Student: The target is a DUF4286 domain-containing protein from Xanthomonadaceae: MSAHCAGGVVYEVTLDLDGAIADEYLQWLRAHIAEICALPGFLGADLHETLEPSAPDGRIGLCVQYRLRDRAALEDYLREHAPRLRADGMARFGGRFNASRRVLRTLPR

The starting nanobody, numbered sequentially along its chain, is: QLQLVESGGGLVQAGGSMRLSCAASRNTDIVSAGWHRQAPGKQRELVAKIFPSSTFYADSVKGRFTISRDNTKNTVYLQMNSLKVEDTAVYYCAALDLSTNEYYWGQGTQVTVSS

Structure prediction before any mutation:
Amino acid sequence: MSAHCAGGVVYEVTLDLDGAIADEYLQWLRAHIAEICALPGFLGADLHETLEPSAPDGRIGLCVQYRLRDRAALEDYLREHAPRLRADGMARFGGRFNASRRVLRTLPR
Amino acid sequence: QLQLVESGGGLVQAGGSMRLSCAASRNTDIVSAGWHRQAPGKQRELVAKIFPSSTFYADSVKGRFTISRDNTKNTVYLQMNSLKVEDTAVYYCAALDLSTNEYYWGQGTQVTVSS
Repeated sequence: MSAHCAGGVVYEVTLDLDGAIADEYLQWLRAHIAEICALPGFLGADLHETLEPSAPDGRIGLCVQYRLRDRAALEDYLREHAPRLRADGMARFGGRFNASRRVLRTLPR
Repeated sequence: QLQLVESGGGLVQAGGSMRLSCAASRNTDIVSAGWHRQAPGKQRELVAKIFPSSTFYADSVKGRFTISRDNTKNTVYLQMNSLKVEDTAVYYCAALDLSTNEYYWGQGTQVTVSS
């Protein structure tokens, strides 16, 4: 199966961090992404720095786009794994980051 | 292994300027680099950090210090102006290397600001 999955789903997590924790957060985030991408239905992820809208002074913007096989795989992740994985981030960095999420479908080329 | 080598430290009078350099040993996917400092008897503290599109500074150095990067030389700089005696510390370069997901530190360079 191709890593480019037409009709697949992208789970996008947009992050806004206190710049003071950026190194520790980014190091944790890379390991966190790797753990998530080992779960069933995940095809990979891309990590980005957000260019626009620009982060306010003293903040860093990041964006993770996880690629999944289909919507059902994402629903399984949200039910079976997301509560634990989100709790880990909150325990480590709560109050120093914000996250927002959206779900996208990849259109055919 | 990524190695970071600081240079440019030394003795300077208060009100003066100094530029620190941090050279990386290889061309790598360094996304976050910064400077920390440790004064005698104190905890190491973040001074400045640079990402590809943003920078930030500790309140104590805002307006006086500027961090910058020259990717063609794999080098990060800290321009320190209007130096104060309380800026005296060992300054350490640090960077997160995305290819290894490891955080690397230089050996440090002494900055001494005399009144």

Tutor: All structures and binding outcomes here are computed rather than measured.

Student: Would you keep or drop the binder mutant with p.Leu98Glu and p.Asn101Trp?

Tutor: Drop it; predicted binding suffers badly. In the starting CDR3, both residues rest against target Arg30, and Asn101 hydrogen-bonds to target Gln27. The mutant has no reliable placement on the target, and neither substitution can be blamed individually.

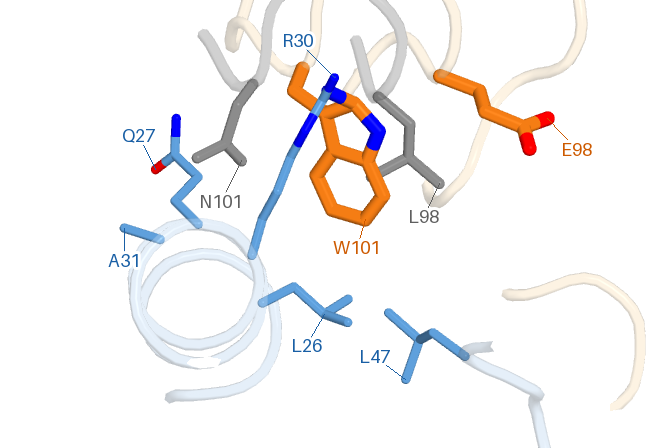
Substitutions p.Leu98Glu and p.Asn101Trp near target Gln27 and Arg30, with old side chains gray, new ones orange and target residues blue. Dashes in these pictures mark polar contacts in a single prediction; the text goes by what most predictions agree on, which may be fewer bonds.

Student: True or false: p.Phe56Tyr with p.Asn101Gly costs some predicted binding.

Tutor: False; predicted binding improves, and both carry forward. In CDR2, Tyr56 still covers target Gly19 and Ala20 and now reaches Gly58. Binder Gly101 keeps the backbone hydrogen bond to target Gln27, while binder Ser99 gains one to target Arg30 and framework Leu46 meets target Ala20. Glycine may let CDR3 settle closer, but the credit belongs to the pair.

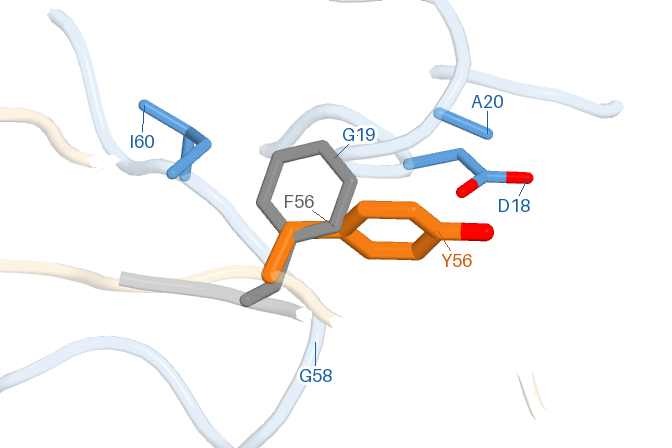
Substitution p.Phe56Tyr beside target Gly19, Ala20 and Gly58.

Student: Is the mutant with p.Pro52Asn and p.Tyr56Ile predicted to bind more tightly than the best design so far?

Tutor: No, its predicted binding is far weaker. These CDR2 substitutions replace a proline that only grazes target Glu49 and the ring lying on target Gly19, Ala20 and Gly58. No convincing complex emerges, and either could be responsible.

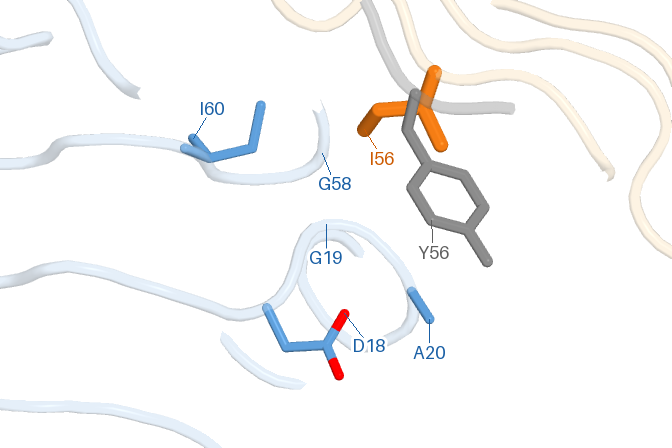
Substitution p.Tyr56Ile beside target Gly19, Ala20 and Gly58.

Student: Any predicted binding penalty from p.Ser32His with p.Ser53His?

Tutor: Yes, a large one is predicted. Ser32 in CDR1 hydrogen-bonds to target Asp23, and Ser53 in CDR2 makes a backbone hydrogen bond with target Glu49. Histidine may be too bulky at one site or both, but the mutant's position is too uncertain to tell.

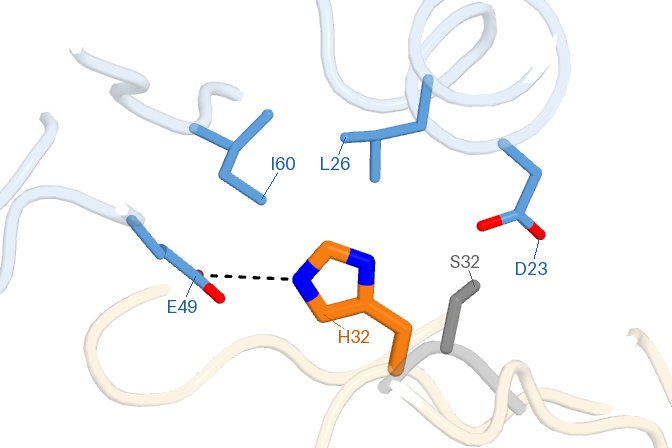
Substitution p.Ser32His near target Asp23, Leu26 and Glu49.

Student: Does p.Phe51Tyr compromise modelled recognition of the target?

Tutor: No, modelled recognition improves, so Tyr51 stays. This CDR2 ring gives up target Ala22 but remains against Leu26 and Ile60, adding a hydrogen bond to Asp23. Binder Ser54 also gains a backbone hydrogen bond with target Glu49. Tyrosine probably suits a hydrophobic patch with an acidic rim, since its hydroxyl can donate to the carboxylate.

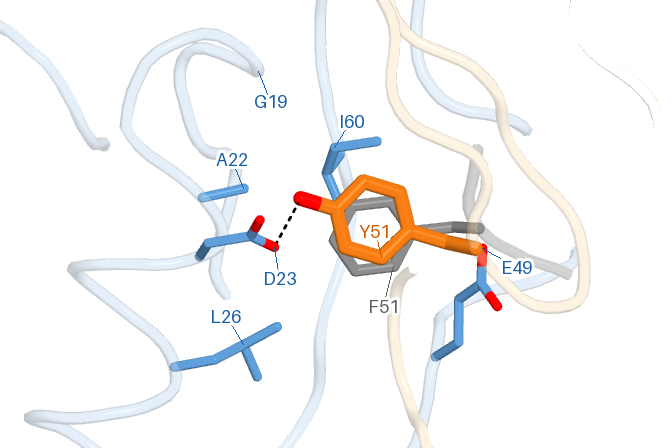
Substitution p.Phe51Tyr among target Ala22, Asp23, Leu26 and Ile60.

Student: In what direction, if any, does p.Tyr56Thr move predicted binding?

Tutor: Sharply downward, with no dependable binding geometry computed. Threonine is probably too short to replace the ring over target Gly19, Ala20 and Gly58. Glycines leave their backbone exposed, offering a surface that a broad, flat side chain covers well.

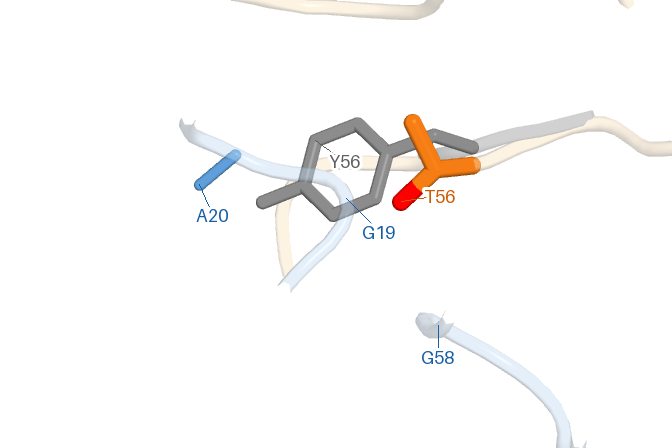
Substitution p.Tyr56Thr, laid onto the earlier design's pose, near target Gly19, Ala20 and Gly58.

Student: Would you keep the p.Val31Tyr mutant or drop it?

Tutor: Drop it; predicted binding falls steeply. Val31 in CDR1 only brushes target Leu26, whereas tyrosine presses against it. However, binder Tyr51 loses its own contact with that leucine, and binder Ser54 loses its hydrogen bonds to target Glu49. The larger ring seems to disturb how CDR2 sits.

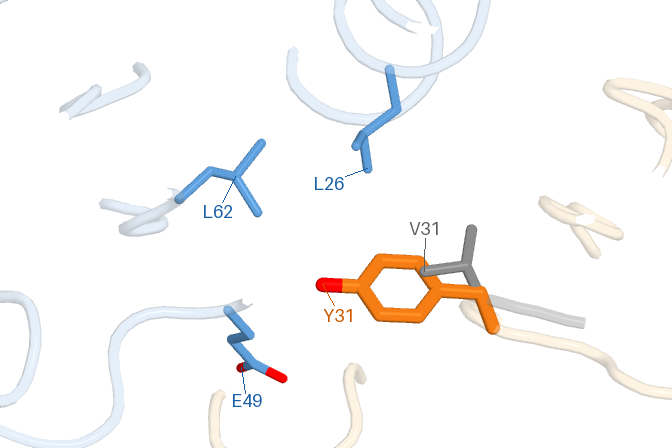
Substitution p.Val31Tyr near target Leu26, Glu49 and Leu62.

Student: True or false: p.Pro52Asn alone costs predicted binding.

Tutor: True; much of the predicted binding is lost, and the binder cannot be placed reliably. Pro52 hardly reaches target Glu49, so contacts don't explain this; its rigidity may hold CDR2 in shape. This substitution could by itself account for the earlier loss alongside p.Tyr56Ile.

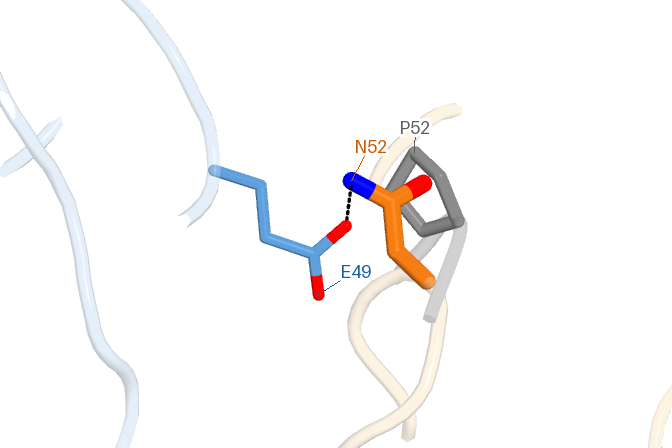
Substitution p.Pro52Asn beside target Glu49.

Student: Is the p.Ala33Thr mutant expected to bind more tightly than the best design so far?

Tutor: Yes, tighter binding is predicted, and Thr33 carries forward. Neither residue at this CDR1 position touches the target consistently, and binder Lys49 stops packing against target Asp23, though their salt bridge remains. The contacts don't explain the gain; threonine might support neighboring binder residues.

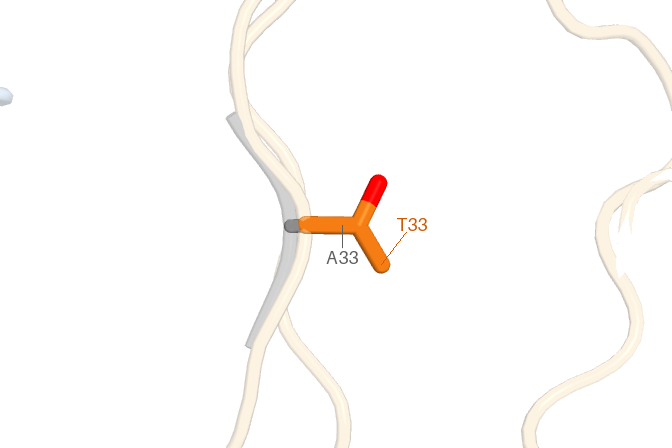
Substitution p.Ala33Thr, with no target residue close enough to draw.

Student: Any predicted binding penalty from p.Leu96His?

Tutor: Yes, a heavy predicted penalty. Leu96 in CDR3 nestles against Asp23 and Gln27 on the target helix, and with histidine the complex is uncertain. Even polar residues offer carbon surfaces, which leucine may fit better than a rigid, polar ring does.

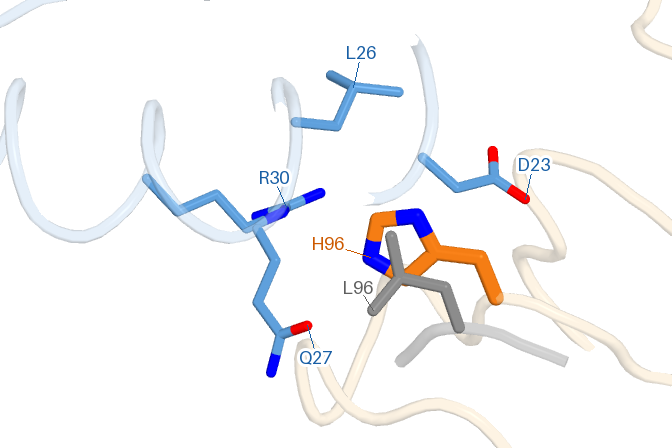
Substitution p.Leu96His near target Asp23, Leu26, Gln27 and Arg30.

Student: Does p.Gly101Ile compromise modelled recognition?

Tutor: Yes, modelled recognition is severely compromised. Isoleucine leans on target Gln27 and Arg30, but its position loses the backbone hydrogen bond to Gln27, and binder Ser99 and Thr100 lose theirs to Arg30. A branched side chain probably prevents the loop shape those bonds need, and the added packing doesn't compensate.

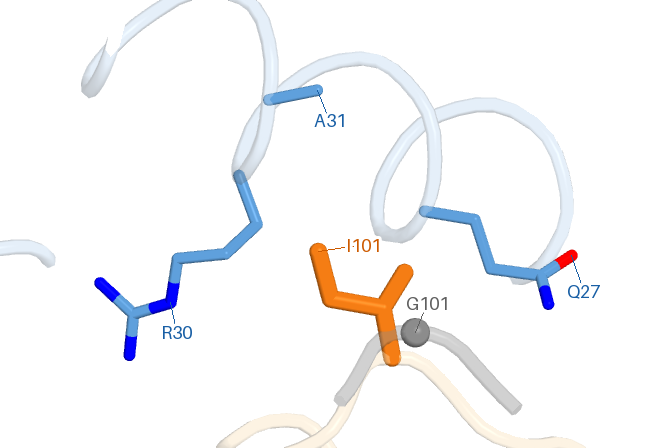
Substitution p.Gly101Ile near target Gln27, Arg30 and Ala31.

Student: Which way, if at all, does p.Ser54Asp move predicted binding?

Tutor: Far downward in the predictions. Ser54 in CDR2 engages target Glu49 through backbone and side-chain hydrogen bonds. Aspartate would put a negative charge beside that glutamate, so repulsion is plausible, although there is no trustworthy mutant structure to inspect.

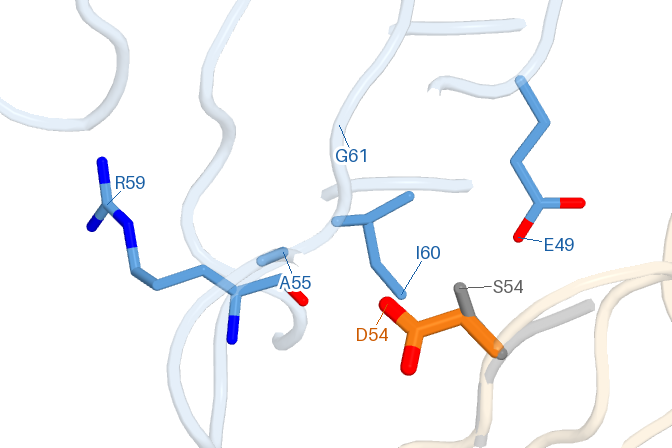
Substitution p.Ser54Asp, laid onto the earlier design's pose, near target Glu49, Arg59 and Ile60.

Student: Would you keep or drop p.Val31Leu?

Tutor: Drop it; expected binding suffers greatly. Val31 now rests on target Leu26, and leucine does too. But binder Leu98 loses that contact, and backbone hydrogen bonds from binder Ser54 to target Glu49 and binder Thr100 to target Arg30 disappear, despite gains elsewhere. As with tyrosine here, extra bulk appears to shift the other loops.

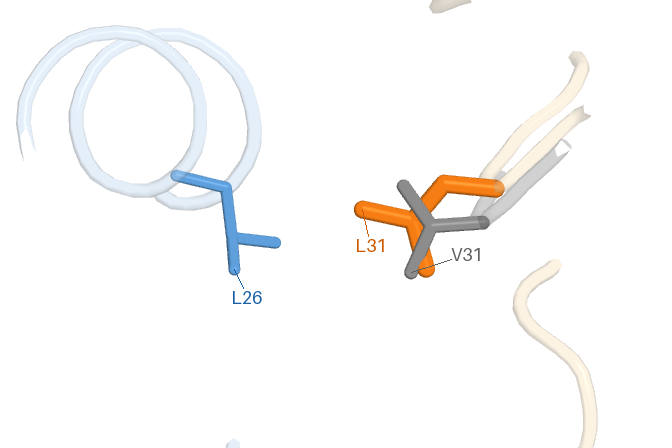
Substitution p.Val31Leu beside target Leu26.

Student: True or false: p.Thr100Glu with p.Tyr103Asn costs predicted binding.

Tutor: True, predicted binding weakens. In CDR3, Glu100 only skims target Arg30 despite their opposite charges, losing threonine's backbone hydrogen bond. Asn103 hydrogen-bonds to target Gln27 but gives up tyrosine's packing and hydrogen bond with target Asp23. Either loss could matter.

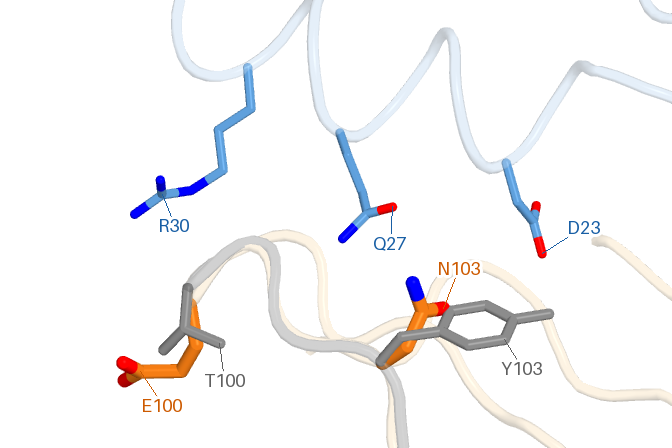
Substitutions p.Thr100Glu and p.Tyr103Asn near target Asp23, Gln27 and Arg30.

Student: Is the p.Tyr56Arg mutant predicted to bind more tightly than the best design so far?

Tutor: No, computed binding is much weaker. Arginine still reaches target Gly19 and Ala20 but misses Gly58. The salt bridge between framework Lys62 and target Asp57 also goes, as does binder Thr100's bond to target Arg30. Length apparently cannot replace an aromatic face.

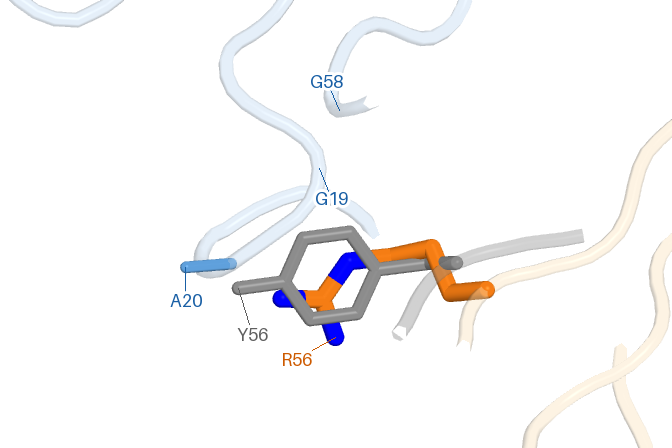
Substitution p.Tyr56Arg beside target Gly19, Ala20 and Gly58.

Student: Any predicted binding penalty from p.Tyr51Pro with p.Ser53Met?

Tutor: Yes, a severe one is computed, with no well-defined complex. Proline removes the side chain that bonds to target Asp23 and covers Leu26 and Ile60, while methionine adds bulk near target Glu49. Either might distort CDR2, and their effects can't be separated.

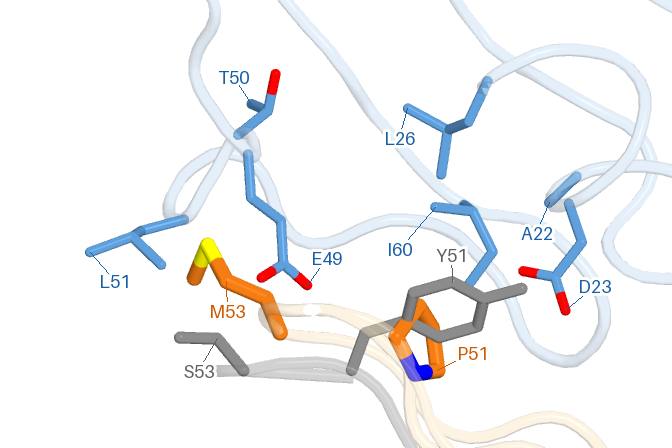
Substitutions p.Tyr51Pro and p.Ser53Met, laid onto the earlier design's pose, near target Asp23, Leu26, Glu49 and Ile60.

Student: Which design comes out best overall?

Tutor: The one combining p.Ala33Thr, p.Phe51Tyr, p.Phe56Tyr and p.Asn101Gly. Its interface is confidently modelled, and its predicted binding is far better than the starting nanobody's: QLQLVESGGGLVQAGGSMRLSCAASRNTDIVSTGWHRQAPGKQRELVAKIYPSSTYYADSVKGRFTISRDNTKNTVYLQMNSLKVEDTAVYYCAALDLSTGEYYWGQGTQVTVSS

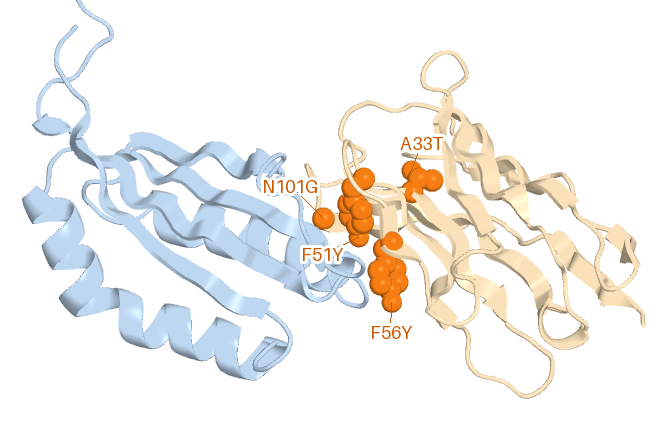
The whole final complex, with the target pale blue, the binder pale orange and side chains that differ from the start as orange spheres.

Student: What does this target want from a binder?

Tutor: The predictions favor surrounding target Asp23 with hydrogen-bond donors and a positive charge, supplied by binder Ser32, Tyr51, Tyr103 and Lys49. Nonpolar packing accompanies this: binder Val31, Tyr51 and Leu98 meet target Leu26, and binder Leu96 lies against the same helix.

They also favor an aromatic ring at binder position 56 over target Gly19, Ala20 and Gly58, and small, neutral serines at binder positions 53 and 54 beside target Glu49. In CDR3, Gly101 suits the backbone hydrogen bonding of residues 98 to 101 with target Gln27 and Arg30. Binder Pro52 and Thr33 seem to help indirectly.

On the binder, the predictions argue against enlarging Val31, putting bulk at 101, placing an acid at 54 or histidine at 96, and removing Pro52 or the ring at 56. Extra local packing looks like a poor trade when it costs the hydrogen bonds to target Glu49 or Arg30.